# Side-chain swaps in a nanobody against a RidA family protein

The starting design is a 112-residue nanobody modelled against a RidA family protein from a Chloroflexota bacterium. Every structure and outcome here is a computed prediction, and nothing has been measured experimentally.

Target sequence: MSQKVAISTNRAAAPIGPYSQGVRWDRLIFTASVPTSNPAHGAAPEGDVRAATRNALENIKAIVEAGGSSLDQVLKVTLYIRDMADFATINEVYTQYFANEPRPARSLVTVPAARSPVSFDAIAYVPE

Starting nanobody: EVQLVESGGGLVQAGGSLRLSCVASGIIFKSSPIAWYRQPPGNERDWVATIMPFLIMYADSVKGRFTVSRDNAKNTLYLQMNSLEPEDTATYYCWDYDSTIWGQGTLVTVSS

The two are predicted to dock like this:
Amino acid sequence: MSQKVAISTNRAAAPIGPYSQGVRWDRLIFTASVPTSNPAHGAAPEGDVRAATRNALENIKAIVEAGGSSLDQVLKVTLYIRDMADFATINEVYTQYFANEPRPARSLVTVPAARSPVSFDAIAYVPE
Amino acid sequence: EVQLVESGGGLVQAGGSLRLSCVASGIIFKSSPIAWYRQPPGNERDWVATIMPFLIMYADSVKGRFTVSRDNAKNTLYLQMNSLEPEDTATYYCWDYDSTIWGQGTLVTVSS
């Protein structure tokens, strides 16, 4: 039987609690929800929802790549939004990262108490 | 510019105590999530504890022995380490979640 394996990369934000950035089991990858800062760009400027979204998606990208996959192999995205007024802006950036058909299945959850304007988690597959 | 400076490391016998400090500048200290990590010799960095507004979390290996506190007036985070074991030997780092900046670290050696 395959054992689950932690995914760890210095190209994504380090964990701040008792969790892995991602976990791979067999050919499936599950990411944690990601912050709006990353090693390449630091923190997004306050109020800059585009930069926040880009940084969060760069974290997803780094984690799935470290697990042996790519954004084109993402199956499911959960999108967490603090304020629906930001949705159009978040969606514009999202489309740039998931441009290729078929796009992942997507759920949207509002989180009014969230510290960041946006977060994501993802499930991806590793091709044979 | 974000800067984090750890201090307070040293040599201590098993069962002993040490208090580490992390002095932060260039961040909004009272609102930023700040973590303690440690790197045992020859190993990767391990998460130890995180402090954020109204929440402190600890790794299972240190619960009940280590306590995080902060002094907002001094922009200083503390790690009180009690009942130290040789397995706690490591370089201890603080890490700012918002900026992704690490401190330079302070070495803790726990002898038998």

Numbering runs sequentially along each chain, without an antibody scheme. The nanobody sits across several target loops. Its framework residues Tyr37 and Trp47, CDR2 residue Thr50 and CDR3 residue Trp95 cover the target stretch from Ala14 to Pro18. Further along CDR3, Tyr97 lies against target Ile16 and Pro35, and Thr100 against target Ser37 and Asn38. Target Arg115 meets the nanobody's Asp98 and, in CDR1, Pro33.

Each candidate is compared with the parent sequence, meaning the best design so far.

## D98T

Swapping CDR3 Asp98 for threonine is predicted to diminish binding sharply. The aspartate forms a salt bridge with target Arg115, which neutral threonine cannot reproduce, and the candidate has no reliable placement on the target. The parent sequence stays.

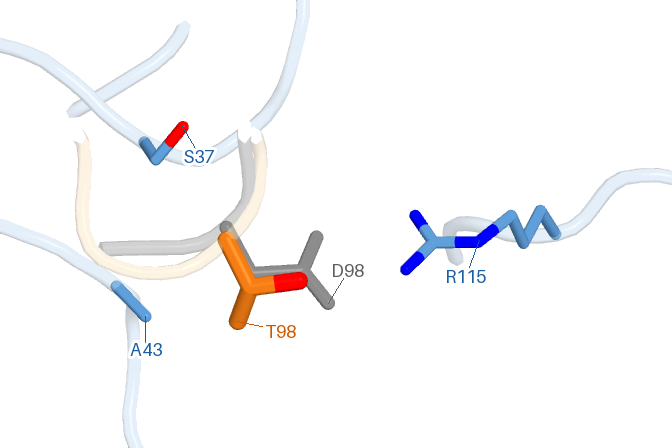
D98T laid onto the parent's pose near target Ser37, Ala43 and Arg115, with the old side chain gray, the new one orange and target residues blue. Only one of the repeated predictions is pictured each time, with dashes for its possible hydrogen bonds; a bond that most other predictions lack is treated as absent in the text.

## T50F and D98N

Together, T50F and D98N are predicted to bind far worse. Nanobody Thr50 touches target Ile16 and hydrogen-bonds to its backbone, whereas phenylalanine is bulky and lacks a hydroxyl. Asparagine keeps the shape of Asp98 without its charge. No dependable pose emerges, and either swap could be responsible.

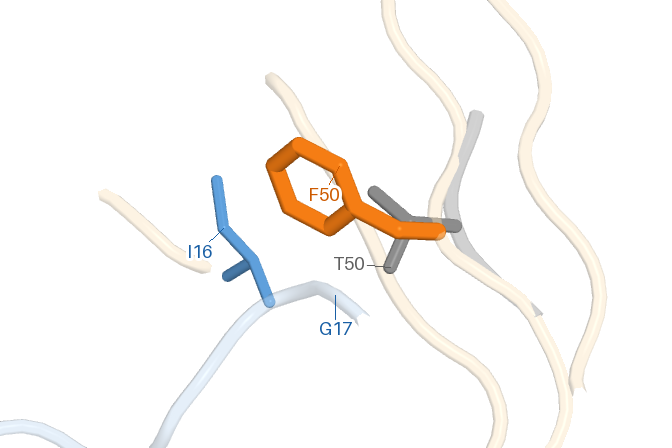
T50F laid onto the parent's pose, beside target Ile16 and Gly17.

## D98S

D98S is strongly disfavored by the calculation. Serine is short and uncharged, a poor substitute in the salt bridge to target Arg115, and the pose is again uncertain. The neutral replacements together suggest that polarity alone is insufficient here.

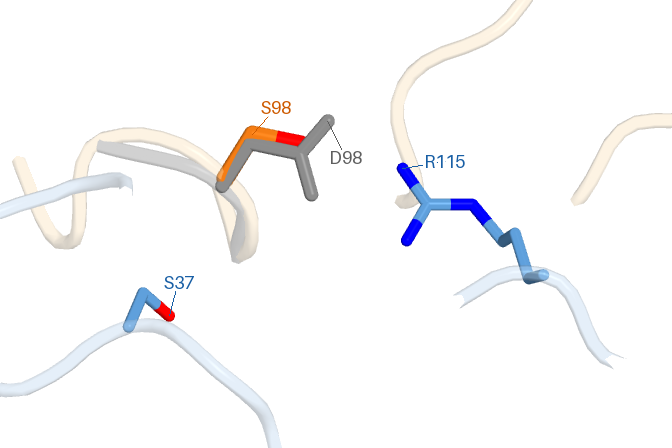
D98S laid onto the parent's pose, near target Ser37 and Arg115.

## Y97I

With Y97I in CDR3, predicted binding is much weaker. The tyrosine rests against target Ile16 and Pro35 while its backbone hydrogen-bonds to target Ser37. The isoleucine candidate cannot be positioned with confidence, perhaps because a branched side chain fits this space less well than a flat ring.

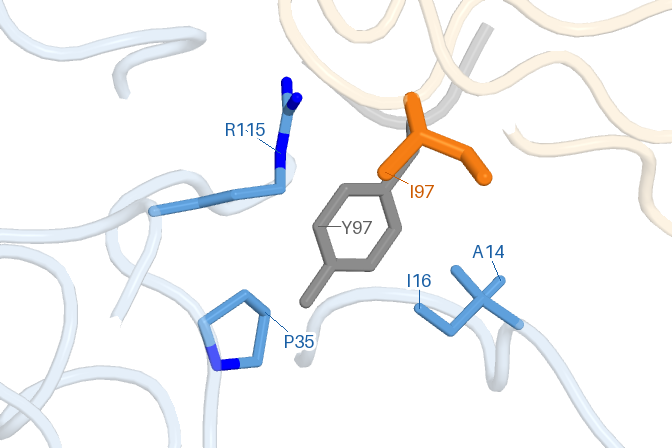
Y97I with target Ala14, Ile16, Pro35 and Arg115.

## T100A

The CDR3 swap T100A is predicted to boost binding. Alanine touches target Ser37 and Asn38 just as threonine does, so the contacts offer no clear explanation. A smaller side chain may let the loops settle together more comfortably. This candidate becomes the parent sequence.

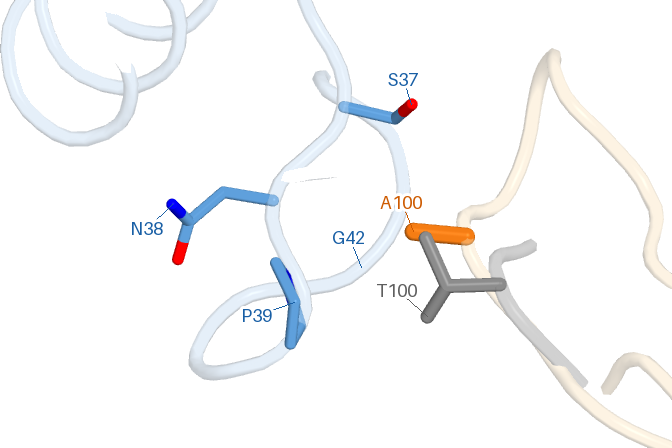
T100A with target Ser37, Asn38, Pro39 and Gly42.

## P33K and T50S

Combining P33K with T50S is expected to hurt. Nanobody residue 33 trades its contact with target Arg115 for one with Ile16. Ser50 keeps threonine's interactions with target Ile16, and nanobody Met57 gains contact with target Pro18. A positive lysine near an arginine is a plausible liability, but neither swap is tested alone, and both are dropped.

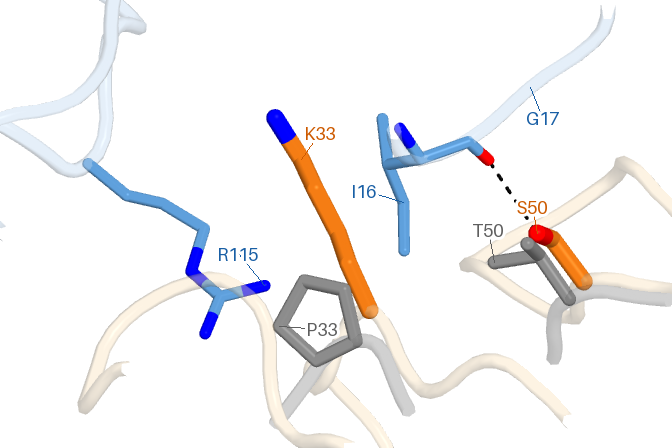
P33K and T50S with target Ile16, Gly17 and Arg115.

## P53D

P53D in CDR2 leaves predicted binding essentially unchanged. Neither proline nor aspartate makes lasting contact with the target, so the added charge has no evident partner. The parent sequence keeps Pro53.

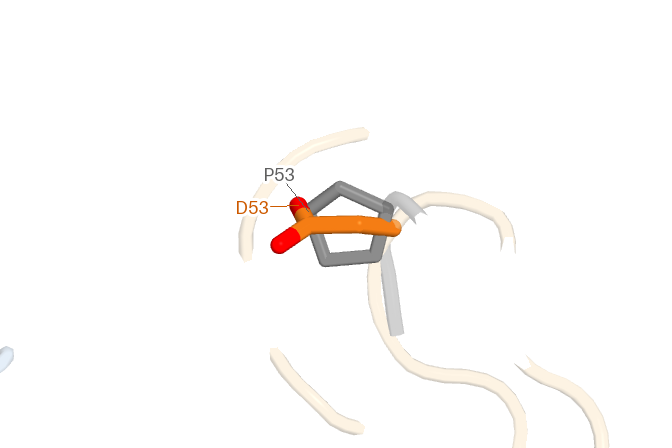
P53D, with no target residue close enough to be drawn.

## P33D and Y97H

The candidate carrying P33D and Y97H is predicted to bind worse. Nanobody Asp33 touches target Ile16 and forms a salt bridge with Arg115, but nanobody Asp98 loses its own bridge to that arginine. His97 preserves tyrosine's contacts. The charge pairing has therefore only moved, and the pair is not kept.

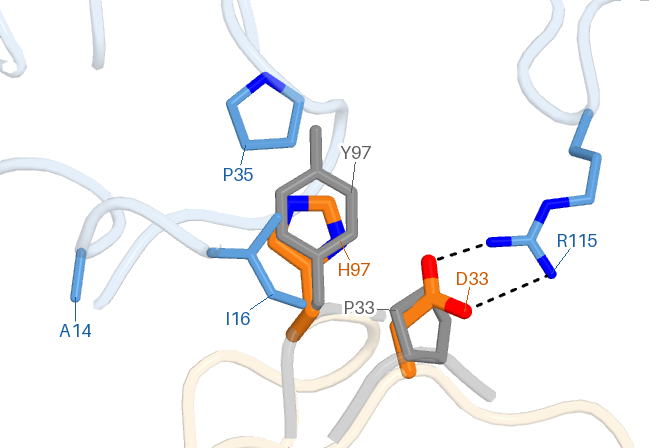
P33D and Y97H with target Ala14, Ile16, Pro35 and Arg115.

## P33D

On its own, P33D is disfavored by the calculation. The aspartate turns proline's contact with target Arg115 into a salt bridge, while nanobody Ala100 loses touch with target Ser37. The new charge pair may not repay the burial of an acid or the loss of proline's rigidity. Pro33 stays.

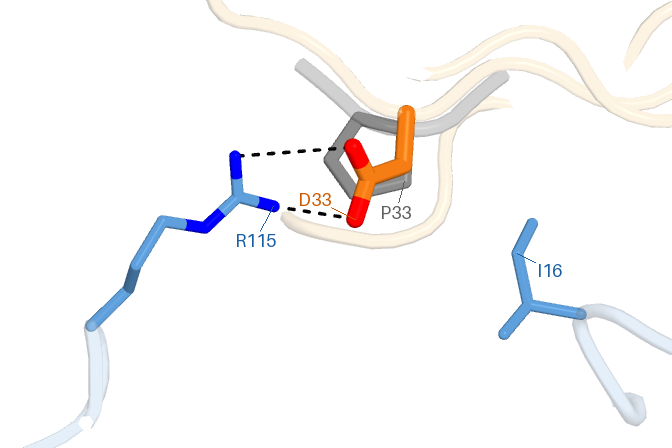
P33D with target Ile16 and Arg115.

## S99N

Predicted binding is stronger with S99N in CDR3. Serine only grazes target Ser37, Gly42 and Ala43, and asparagine grazes just the latter two. Elsewhere, nanobody Trp95 gains a hydrogen bond to the backbone of target Ala14, while nanobody Tyr37 loses contact with that alanine. The benefit may be indirect, through a shift of CDR3. Asn99 joins Ala100 in the parent sequence.

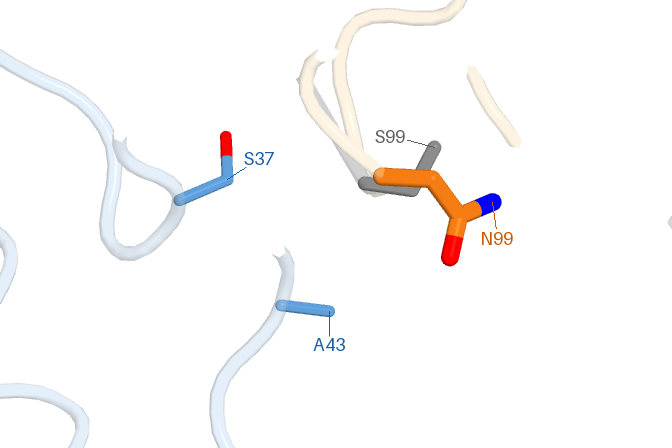
S99N with target Ser37 and Ala43.

## T50N

T50N is expected to hurt considerably. Asparagine keeps the hydrogen bond to the backbone of target Ile16 but loses threonine's close fit against that residue. Nanobody Trp47 also parts from Ile16, although nanobody Met57 reaches target Pro18. The hydrogen bond alone seems insufficient, so Thr50 stays.

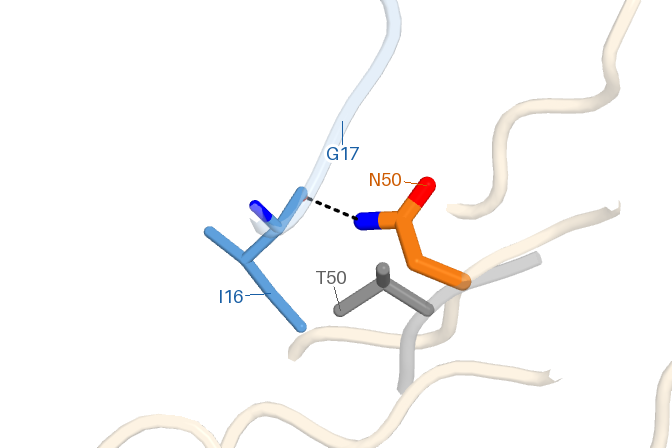
T50N with target Ile16 and Gly17.

## A100H

The calculation disfavors A100H. The larger histidine leaves target Ser37, keeps Asn38 and reaches Pro39 and Gly42. Nanobody Trp95 shifts toward target Ile16, giving up its contact with Ala13 and its hydrogen bond to Ala14. Extra bulk may be displacing CDR3, and the parent sequence retains alanine.

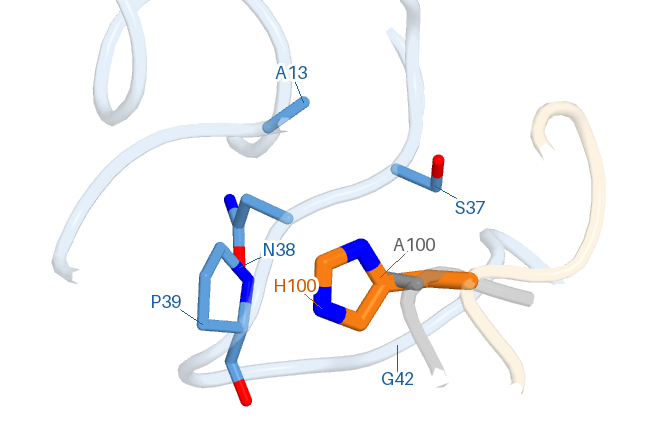
A100H with target Ala13, Ser37, Asn38, Pro39 and Gly42.

## T50V and Y97L

Pairing T50V with Y97L is predicted to diminish binding greatly. Valine matches threonine's shape and still touches target Ile16, but has no hydroxyl for the backbone hydrogen bond. Leu97 keeps tyrosine's contacts while lacking its ring. The missing bond is a likely cost, though the swaps cannot be separated. Neither is kept.

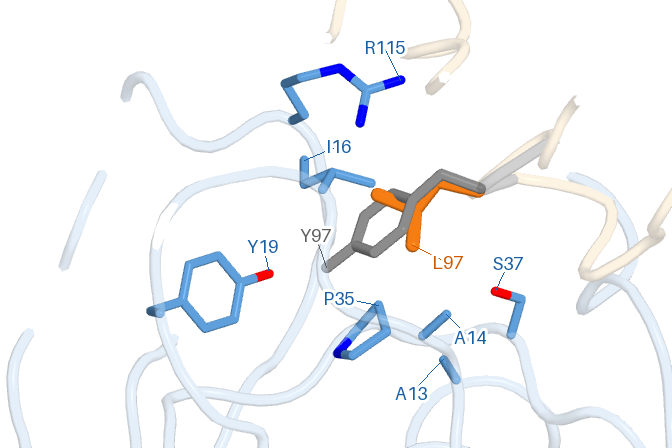
Y97L with target residues including Ile16, Pro35, Ser37 and Arg115.

## F54D and Y97H

With F54D and Y97H, the nanobody is predicted to bind better. Its CDR2 residue 54 has no persistent target contact before or after. His97 offers a smaller, more polar ring that still meets target Ile16 and Pro35 and keeps the backbone bond to Ser37. Nanobody Trp95 loses its hydrogen bond to target Ala14. These contacts do not explain the gain, and neither swap can claim it alone. Both enter the parent sequence.

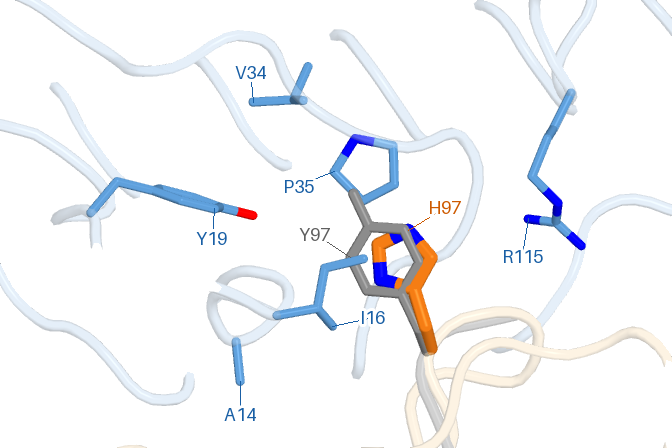
Y97H with target residues including Ala14, Ile16, Pro35 and Arg115.

## P33D alongside Asp54 and His97

In this parent sequence, P33D makes little difference to predicted binding. Like proline, the aspartate touches target Ile16, and it takes over the salt bridge to target Arg115 from nanobody Asp98. Nanobody His97 gains a hydrogen bond to the backbone of target Ala14. Gains and losses appear to cancel, showing that a swap's effect can depend on the surrounding sequence. Pro33 remains.

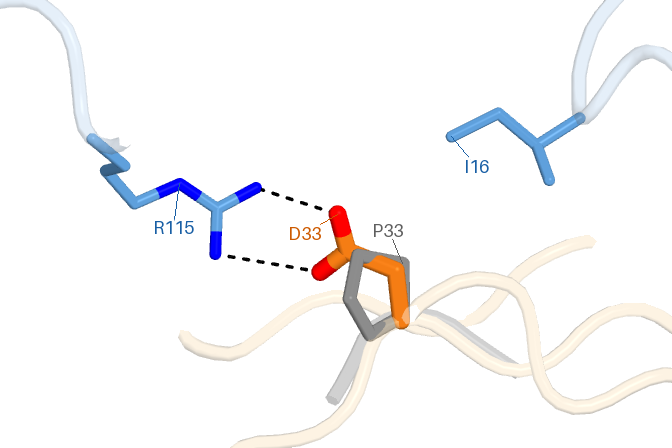
P33D with target Ile16 and Arg115.

## A100T

Restoring threonine with A100T makes predicted binding far weaker. It keeps alanine's contacts with target Ser37 and Asn38 and adds a hydrogen bond to the Asn38 backbone, but loses target Pro39. Since both threonine and histidine fare worse than alanine, a close fit probably matters more here than an added bond. Ala100 stays.

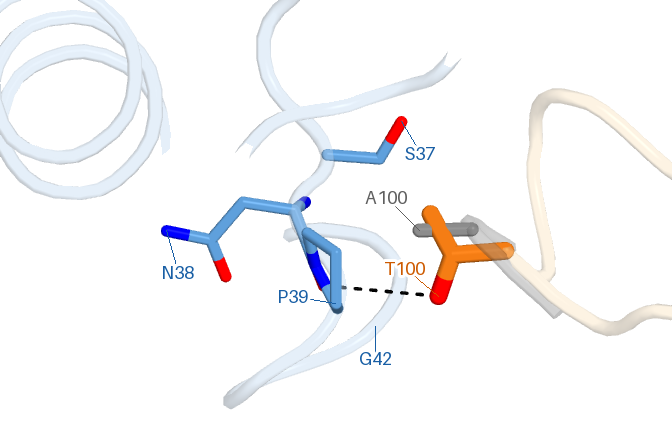
A100T with target Ser37, Asn38, Pro39 and Gly42.

## S31K and T50L

S31K together with T50L is predicted to bind worse. In CDR1, the backbone of Ser31 hydrogen-bonds to target Arg115, whereas lysine only brushes the arginine. Leu50 loses threonine's hydrogen bond and makes only glancing contact with target Ile16. Either loss could account for the outcome, and both swaps are discarded.

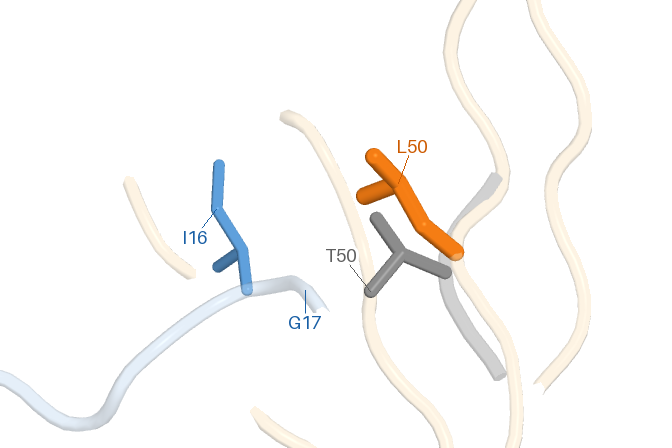
T50L with target Ile16 and Gly17.

## S31T

For S31T, predicted binding is about level with the parent sequence. Threonine keeps the hydrogen bond to target Arg115, which comes from the nanobody backbone and so can plausibly tolerate an extra methyl group. Ser31 is retained.

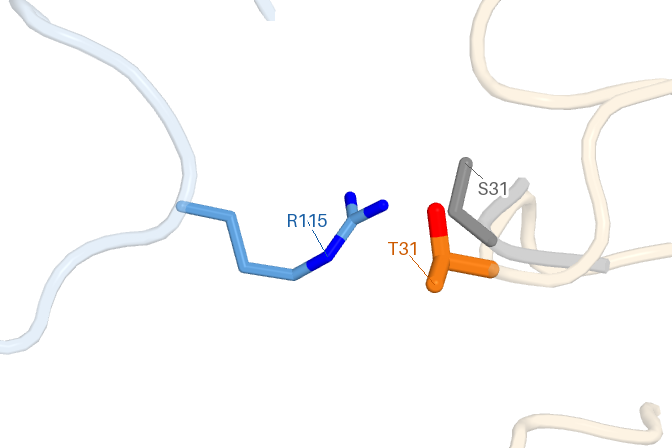
S31T with target Arg115.

## What this target wants from a binder

The best design carries F54D, Y97H, S99N and T100A. It is predicted to bind far better than the starting nanobody, and its interface is modelled with confidence.

Final nanobody: EVQLVESGGGLVQAGGSLRLSCVASGIIFKSSPIAWYRQPPGNERDWVATIMPDLIMYADSVKGRFTVSRDNAKNTLYLQMNSLEPEDTATYYCWDHDNAIWGQGTLVTVSS

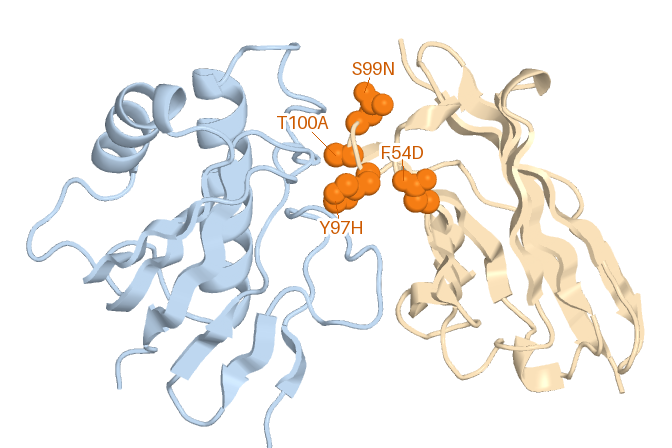
The final complex, with the target pale blue, the nanobody pale orange and the side chains that differ from the start as orange spheres.

The predictions favor an aromatic surface for the target stretch from Ala13 to Pro18, supplied by nanobody Tyr37, Trp47, Trp95 and Trp102, though none of these is varied. Beside them, nanobody position 50 does best with threonine, which both fits against target Ile16 and hydrogen-bonds to its backbone. Position 97 appears to prefer a flat ring, histidine or tyrosine, against target Ile16 and Pro35.

For target Arg115, the predictions favor aspartate at nanobody position 98, supported by Pro33 and a backbone hydrogen bond from serine or threonine at 31. Against target Ser37 to Pro39, they favor a small alanine at nanobody position 100, with asparagine beside it at 99.

The calculations argue against neutral replacements for Asp98, larger residues at 100, aliphatic side chains at 97, and giving up either role of Thr50. A second acid at 33 brings no predicted gain, and lysines near target Arg115 appear only in disfavored pairs. A new hydrogen bond or salt bridge is no guarantee of stronger predicted binding here, and keeping the existing fit seems to matter more.